User: The target is a DUF4262 domain-containing protein.

Target sequence: MTGIDDFLYRQGEIIDRVGWAVTLVVPSDDDTADTAPFAYTVGLTAHDYPELIIAGLDPATSQALLNDLASRVYDKAEHFRHGQRIGDLIAGYDAVIIDGDPTEQLHPGGAIGRYGPDRVRLQQVVWPDRHGRFPWDTAYGFPSAAQPLIGQP

Starting binder: MSKSEKELNVTIVLGDKPGLYALAPQNEDGSISVYVYVPEPKDGKSPFSEEEIKKAVEEILKIAKEVFQ

Co-folded model of the target and the binder:
Amino acid sequence: MTGIDDFLYRQGEIIDRVGWAVTLVVPSDDDTADTAPFAYTVGLTAHDYPELIIAGLDPATSQALLNDLASRVYDKAEHFRHGQRIGDLIAGYDAVIIDGDPTEQLHPGGAIGRYGPDRVRLQQVVWPDRHGRFPWDTAYGFPSAAQPLIGQP
Amino acid sequence: MSKSEKELNVTIVLGDKPGLYALAPQNEDGSISVYVYVPEPKDGKSPFSEEEIKKAVEEILKIAKEVFQ
Repeated sequence: MTGIDDFLYRQGEIIDRVGWAVTLVVPSDDDTADTAPFAYTVGLTAHDYPELIIAGLDPATSQALLNDLASRVYDKAEHFRHGQRIGDLIAGYDAVIIDGDPTEQLHPGGAIGRYGPDRVRLQQVVWPDRHGRFPWDTAYGFPSAAQPLIGQP
Repeated sequence: MSKSEKELNVTIVLGDKPGLYALAPQNEDGSISVYVYVPEPKDGKSPFSEEEIKKAVEEILKIAKEVFQ
């Protein structure tokens, strides 16, 4: 079994047992300084649900937040709507769900490779700054590149 | 949550040149296995040097430890 085939096989077994896998995309030293890290699920597509994506946070936080939301989809049959505020994910803050499409920066390549580009939909979990403001708010406290978006609020 | 009842796992993609892929499942005994997948050499030349691979593996292990803590 080749390296990529072994990877796909092992990841597929995990998805079959757990329901999803989280992929963390971490910039290397060769990437530009404004390259945001991001993470996405692989597996929700098989159950006719968008993959979840989050950008601009550290890997451990990203993985924890995506696992929490993905488990709500699988275990509680929750469906998040475009523009839905989620008040019980990040202590002290609301997050916002947006629907959108893959971009050059936010490309869920592992999901697209597994399911095909026509099957994969995306929902992004958008986190606020320390004052509860989002990237589309005028006074948002981070540069626009810190949390790239797959769509509009 | 039911996270403690499910097998924890993570896939790590480091860089975009083409990126190094790793799968880091947690074993039943709590230890972490890390499987690193490096693109096959073309015409005897790998897209990554040995030093680049070693650095990437170290970064992947650091990320995996942070994720599984």

Every structure and binding outcome here comes from computation, not from measurement.

What does I12→L + A22→W do to the binder?

Model: It is far less likely to bind, by the model, so the starting design remains the baseline. Binder I12 only grazes target L24, and A22 grazes target F7. The candidate has no reliable placement; tryptophan may be too bulky for an alanine's space, but that is an inference.

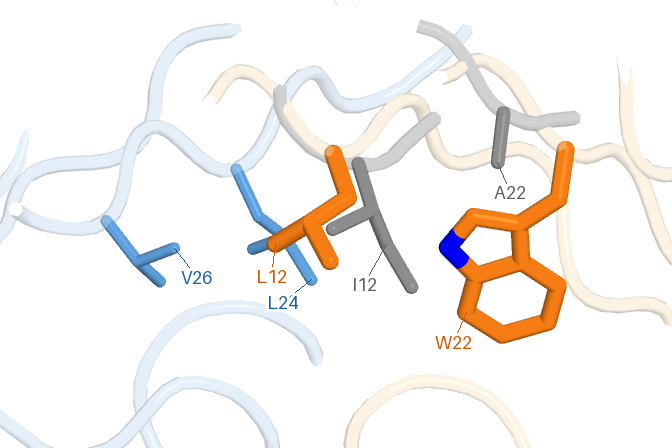
I12→L + A22→W near target L24 and V26, with old side chains gray, new ones orange and target residues blue. In every panel, a dashed line is a polar contact in that particular model; the discussion ignores those that don't recur across predictions.

User: What about T11→I + G15→I + D16→L?

Model: This is a poorer predicted binder. Binder T11 pairs its backbone with target V22 and L24, hydrogen-bonds to Q11 and rests against F7 and T23. I11 trades all that for contact with target I14. I15 reaches target V25 but loses the backbone bond to V26, while L16 gains one to S28. The disrupted strand pairing probably outweighs the gains.

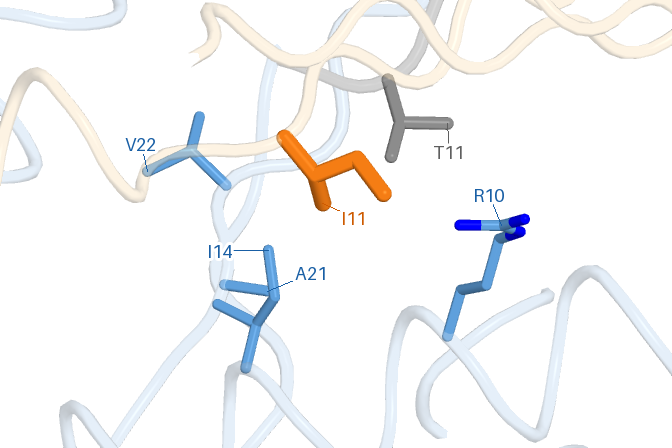
T11→I near target R10, I14, A21 and V22, with the old binder laid onto the new pose.

User: And K3→T + V10→Y + E66→I?

Model: These mutations are predicted to weaken binding. In the baseline, V10 lies against target L24, E66 skims target A60, and K3 has no lasting contact. The model cannot place the candidate with confidence, so the cause stays unclear.

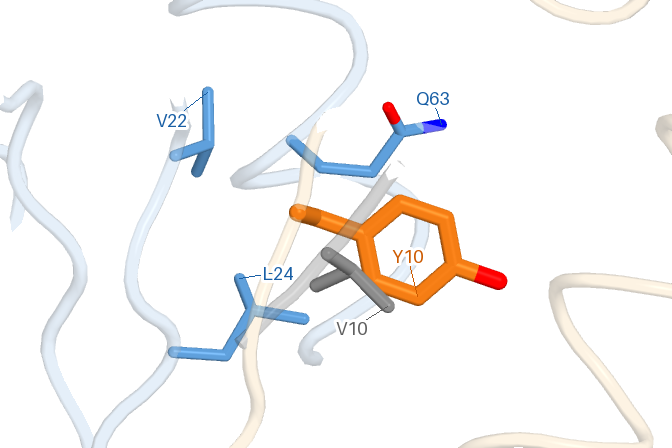
V10→Y beside target V22, L24 and Q63.

User: How does T11→R + Y35→A + Y37→L fare?

Model: Predicted binding is about unchanged, and the baseline stays. The binder shifts so that R11 pairs with target L24 and V26 instead of V22 and L24. A35 gives up contact with target R10. L37 still covers target G3, D6 and F7, though it cannot make tyrosine's hydrogen bond to D6. New contacts, including binder N9 bonding to target Q11, may offset the losses.

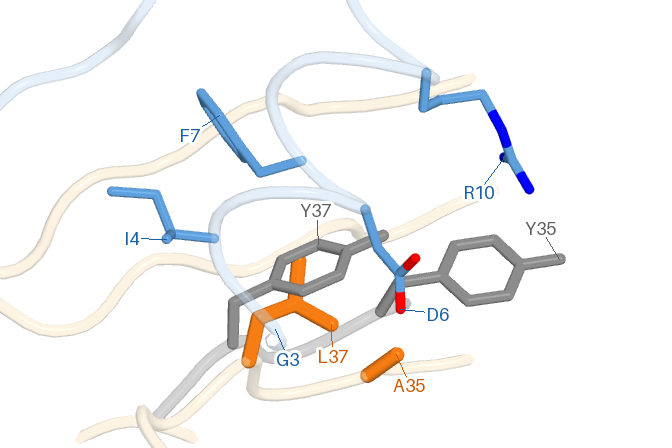
Y37→L + Y35→A by target G3, I4, D6, F7 and R10.

User: What happens with T11→N + Y37→R?

Model: The model makes binding much less likely and finds no dependable pose. Asparagine suits a strand less well than threonine, which could disturb pairing with target V22 and L24. Arginine puts a charge where a ring covered target F7. Either could contribute.

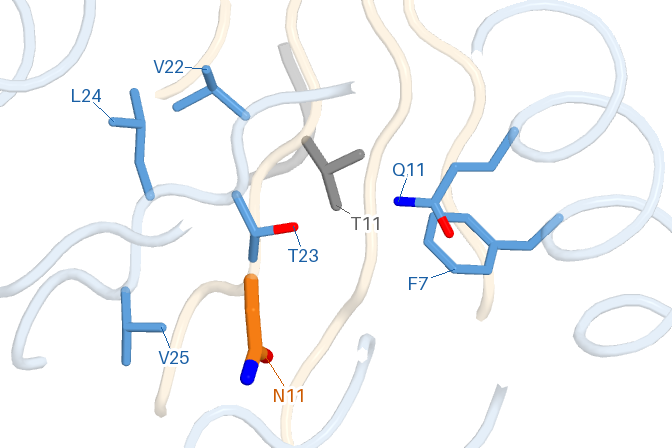
T11→N laid onto the earlier pose, near target F7, Q11 and V22 to V25.

User: Next is M1→N + E7→D + V10→Y.

Model: The result is a poorer predicted binder. N1 merely brushes target Y74. The shorter D7 replaces a salt bridge to target R17 with a backbone hydrogen bond. Y10 keeps contact with target L24 and bonds to Q63, but binder N9 loses its own bond to that glutamine. These exchanges apparently do not pay.

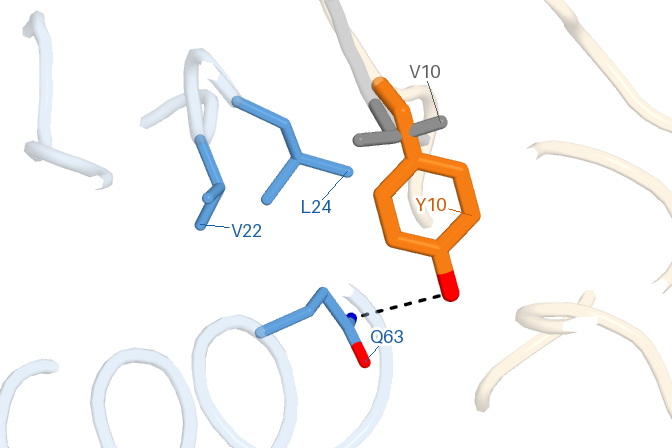
V10→Y with target V22, L24 and Q63.

User: What about I12→Y + L23→F + I63→R?

Model: They are predicted to destabilize the complex severely, leaving no trustworthy pose. In the baseline, L23 fits against target F7, R10 and I14, while I63 meets target V26 and P59. Extra bulk at the first patch or charge at the second may be responsible, as may enlarging I12 beside target L24.

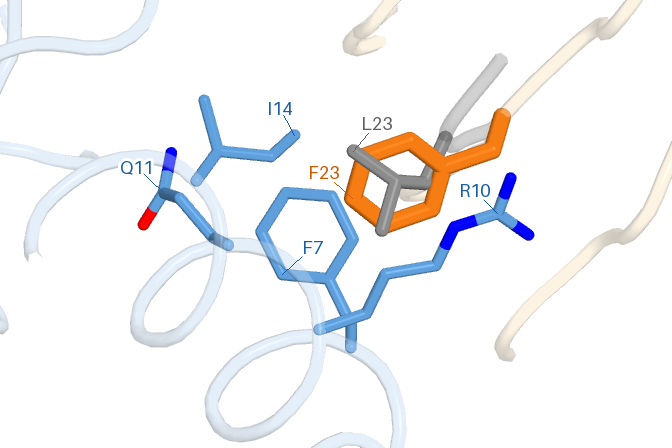
L23→F among target F7, R10, Q11 and I14.

User: And N9→A + T11→R + I63→Q?

Model: Binding is predicted to weaken. The strand slides along the target: A9 leaves target I14 and A21 to pair with L24, R11 pairs with L24 and V26, and binder G15 loses its bond to V26. Q63 on the binder keeps target P59 but not V26. A similar shift accompanied T11→R earlier without penalty, so the other mutations may account for the decline.

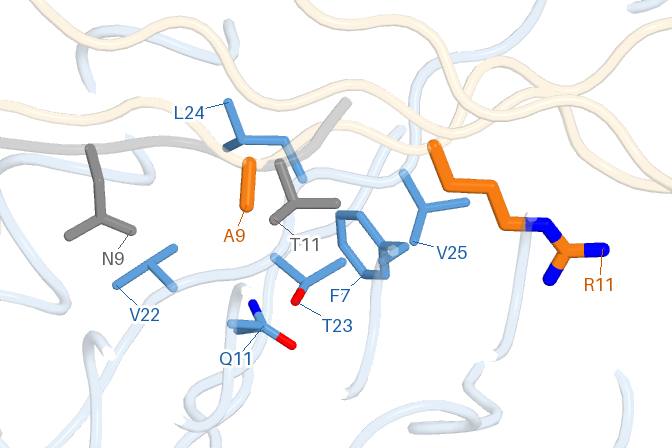
T11→R + N9→A near target F7, Q11 and V22 to V25, with the old binder laid onto the new pose.

User: What does K6→L + K17→T + Y35→W do?

Model: This candidate is less likely to bind, by the model. L6 touches target V18 as lysine does, and position 17 has no stable contact either way. W35 loses tyrosine's contact with target R10, but the earlier candidate with A35 lost it too and held level, so the contacts do not fully explain this.

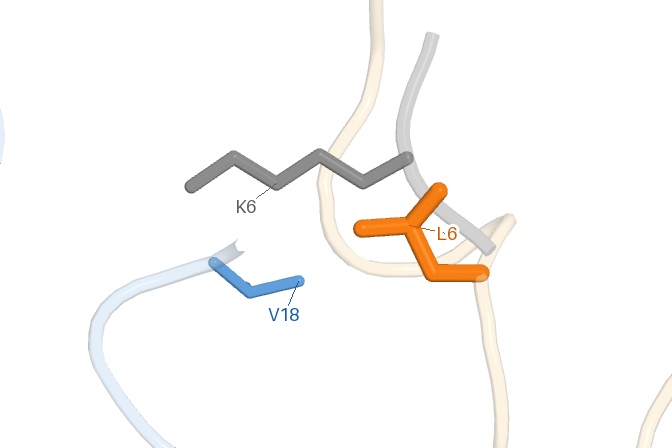
K6→L beside target V18, with the old binder laid onto the new pose.

User: How about E7→R + I12→E + L14→R?

Model: It is a poorer predicted binder, with no convincing placement. R7 would put a positive charge by target R17, which forms a salt bridge with the original glutamate. E12 and R14 would bring charges near nonpolar target L24 and V26. These are plausible but untested explanations.

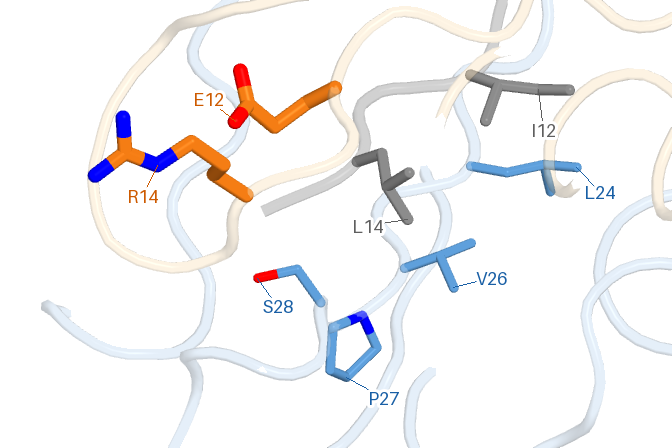
L14→R + I12→E laid onto the earlier pose, near target L24, V26, P27 and S28.

User: What happens with L14→Y + G15→I + E59→D?

Model: Together they are predicted to strengthen binding greatly, and this becomes the baseline. I15 keeps glycine's backbone bond to target V26 and adds a hydrophobic side chain against V25, V26, P27 and T35. Y14 contacts target V26 and S28, as leucine did, while D59 sits near the like-charged target D29. Binder D16 and Y35 gain hydrogen bonds to target S28 and R10.

The added packing is a plausible contributor, though no mutation is isolated. G15→I also appeared in a poorer candidate whose strand pairing was disrupted, so it may need that pairing intact.

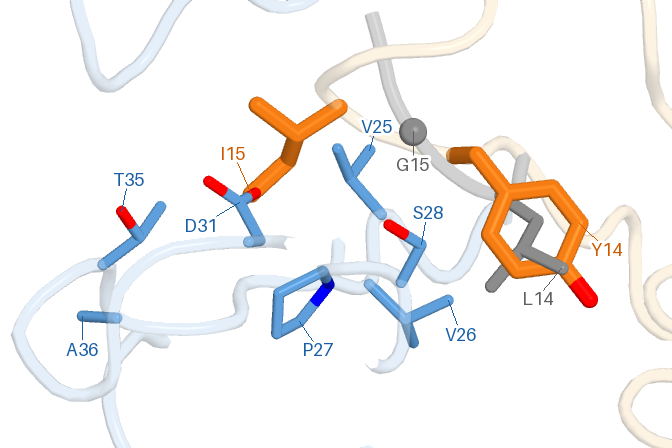
G15→I + L14→Y against target V25 to S28, D31, T35 and A36.

User: From there, what about E7→D + Y35→I?

Model: The pair is predicted to destabilize the complex substantially. D7 retains the salt bridge to target R17 but loses packing against R17 and V18. I35 touches target R10 but has no hydroxyl to bond with it. Binder K6 and N9 also lose bonds to the backbone of target V18 and V22, suggesting wider loosening.

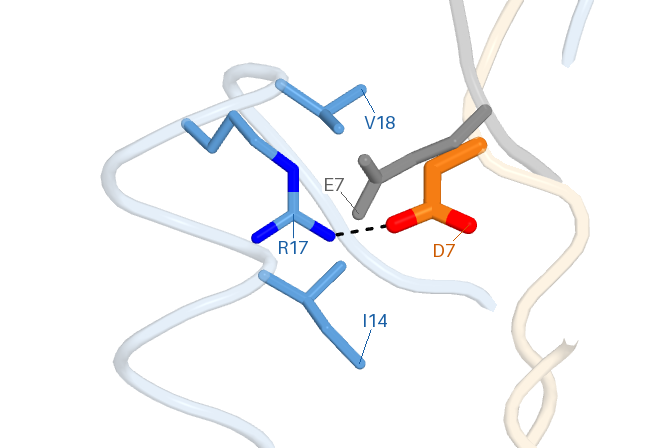
E7→D near target I14, R17 and V18.

User: And I15→L + Y37→H + I63→L?

Model: That gives a far poorer predicted binder. L15 keeps its backbone bond, but packs only against target V25. H37 hardly reaches target F7, where tyrosine covered G3, D6 and F7 and bonded to D6. L63 still meets target P59. Thinner packing at both 15 and 37 is the likely cost.

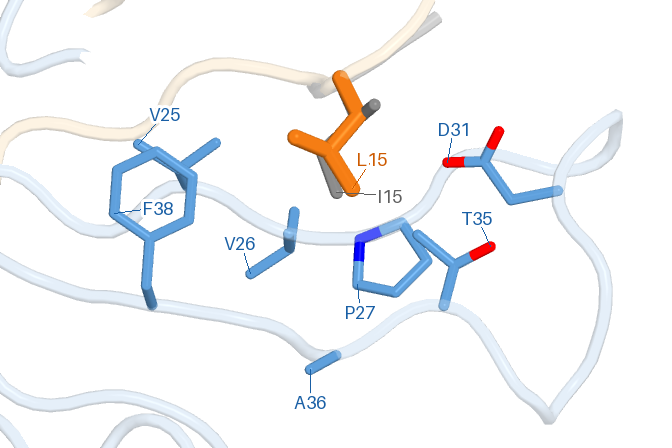
I15→L near target V25, V26, P27, D31, T35, A36 and F38.

User: What does K6→Q + E7→D + L23→K do?

Model: Predicted binding weakens sharply, and the pose moves. In this baseline K6 touches target V18 and W20, bonds to the V18 backbone and forms a salt bridge with D75; neutral Q6 keeps none of this. D7 loses target R17. K23 retains target F7 but not R10 or I14, perhaps because its charge suits neither neighbor.

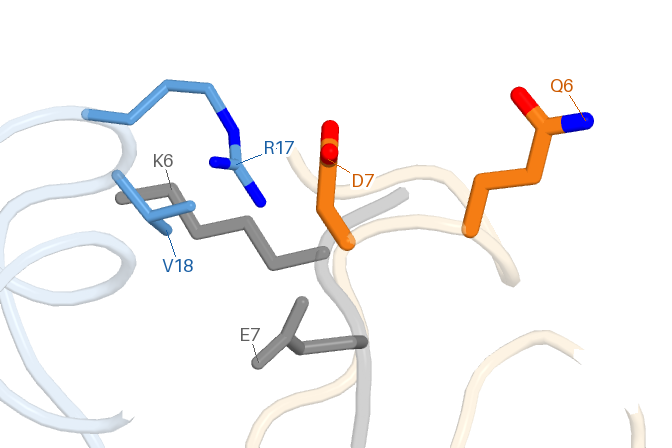
K6→Q + E7→D by target R17 and V18, with the old binder laid onto the new pose.

User: Next is V10→L + L23→D.

Model: By the model, this is far less likely to bind, and its position is unresolved. V10 normally contacts target L24 and Q63, which leucine might fit differently. D23 seems the harsher change, putting a short, charged side chain where leucine covers target F7 and I14.

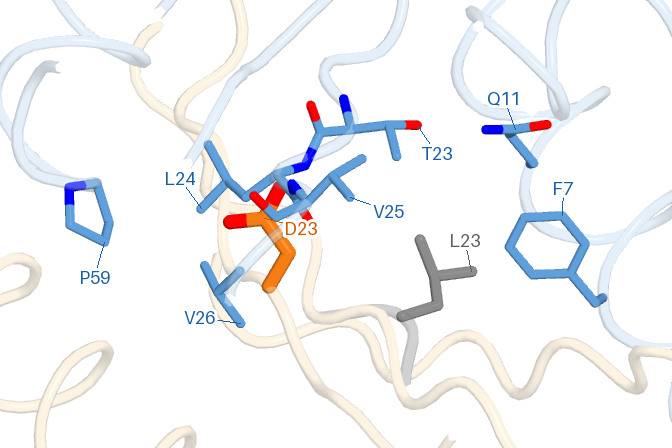
L23→D laid onto the earlier pose, with target F7, Q11, T23 to V26 and P59.

User: How does E7→M + D59→Q fare?

Model: It is a better predicted binder and becomes the baseline. Neutral Q59 removes the like-charge pairing with target D29, bonds to the backbone of P27 and D29, and rests against S28 and D29. M7 gives up the salt bridge and only grazes target R17 and V18. The contacts point to Q59 as the source of the gain, though the mutations are not tested separately.

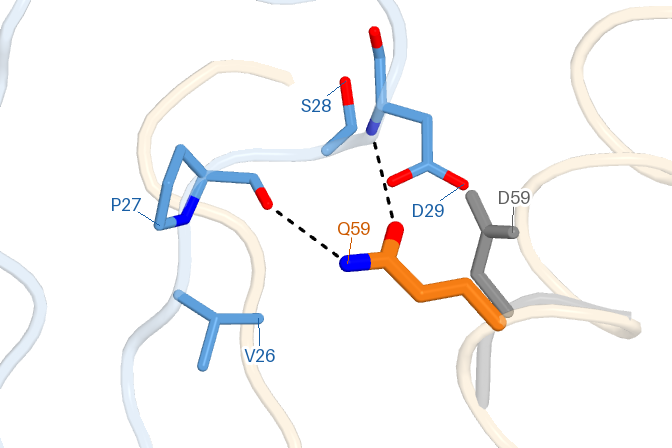
D59→Q beside target V26, P27, S28 and D29.

User: What about L8→K + Y37→F + E66→W?

Model: A large loss of complex stability is predicted. K8 loses leucine's faint contact with target Q63 and N67. F37 covers target G3, D6, F7 and R10 but cannot hydrogen-bond to D6. W66 gains packing against target D58 and A60, yet binder N9 and V10 lose contacts with target A21, V22 and L24. That disturbance along the strand may outweigh the new packing.

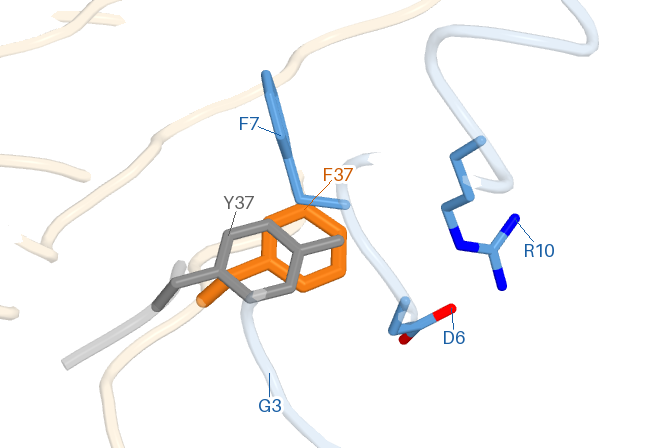
Y37→F against target G3, D6, F7 and R10.

User: And I15→L + D16→N + I63→F?

Model: These are predicted to weaken binding greatly. L15 keeps isoleucine's contacts this time, and F63 trades target V26 for L24 and A60 while retaining P59. N16 bonds to target D31, removing a like-charge pairing, but loses aspartate's hydrogen bonds to S28. Binder Y14 and Q59 also lose contacts with target P27, so a poorer grip on that loop may be the cause.

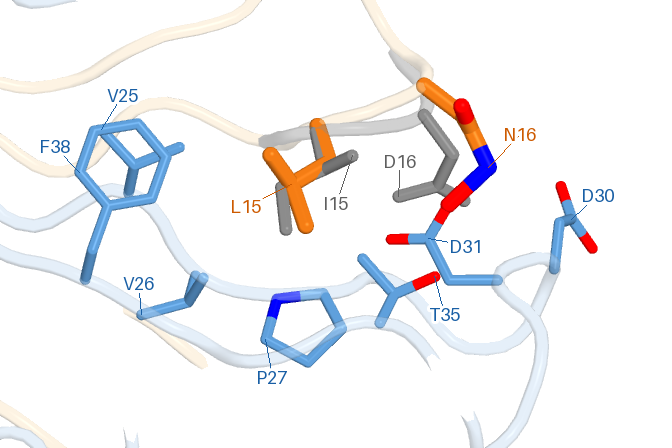
I15→L + D16→N near target V25 to P27, D30, D31, T35 and F38.

User: What happens with L8→W + Y21→Q + I63→E?

Model: The candidate is a much poorer predicted binder. W8 gains contact with target N67, and Q21 still touches target F7, though without an aromatic ring. E63 loses target V26 and scarcely reaches P59, as might be expected of a charge on a nonpolar patch.

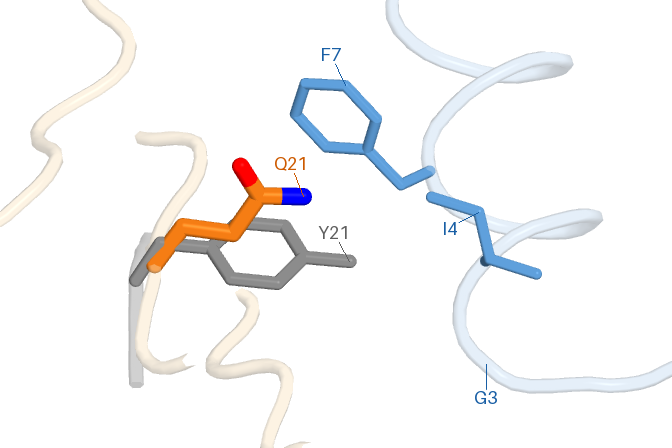
Y21→Q near target G3, I4 and F7.

User: Which design is best overall, and what does this target want?

Model: The best carries E7→M + L14→Y + G15→I + E59→Q, with position 59 passing through aspartate. It is far more likely to bind than the start, by the model, and its interface is confidently predicted.

Final binder: MSKSEKMLNVTIVYIDKPGLYALAPQNEDGSISVYVYVPEPKDGKSPFSEEEIKKAVEQILKIAKEVFQ

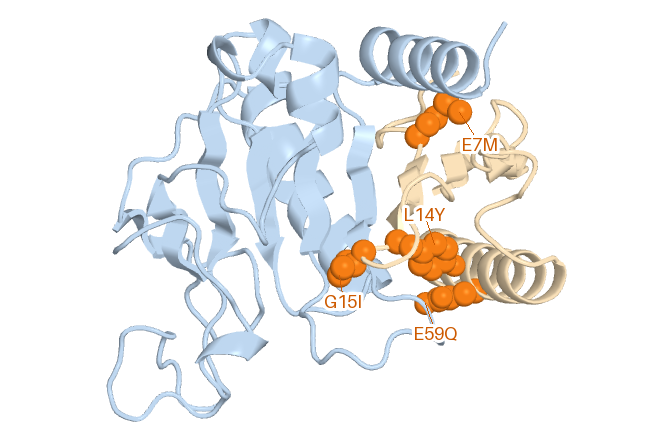
The whole final complex, with the target pale blue, the binder pale orange and the changed side chains as orange spheres.

The predictions favor a binder strand that pairs with target V22, L24 and V26 through the backbones of T11, V13 and I15. At its end, they favor hydrophobic bulk from Y14 and I15 around target V25 to P27, with hydrogen-bonding D16 and neutral, polar Q59 holding the loop from P27 to D29.

Elsewhere, they favor binder L23, Y21 and Y37 covering target F7, Y35 bonding to target R10, nonpolar I63 against target V26 and P59, and positive K6 near target D75. The salt bridge to target R17 appears dispensable.

The predictions argue against charges at binder positions 23 and 63, shortening position 7 to aspartate, and replacing I15 with leucine. Even conservative replacements of I63 come with poorer predictions. Because every candidate combines mutations, each of these preferences remains an inference.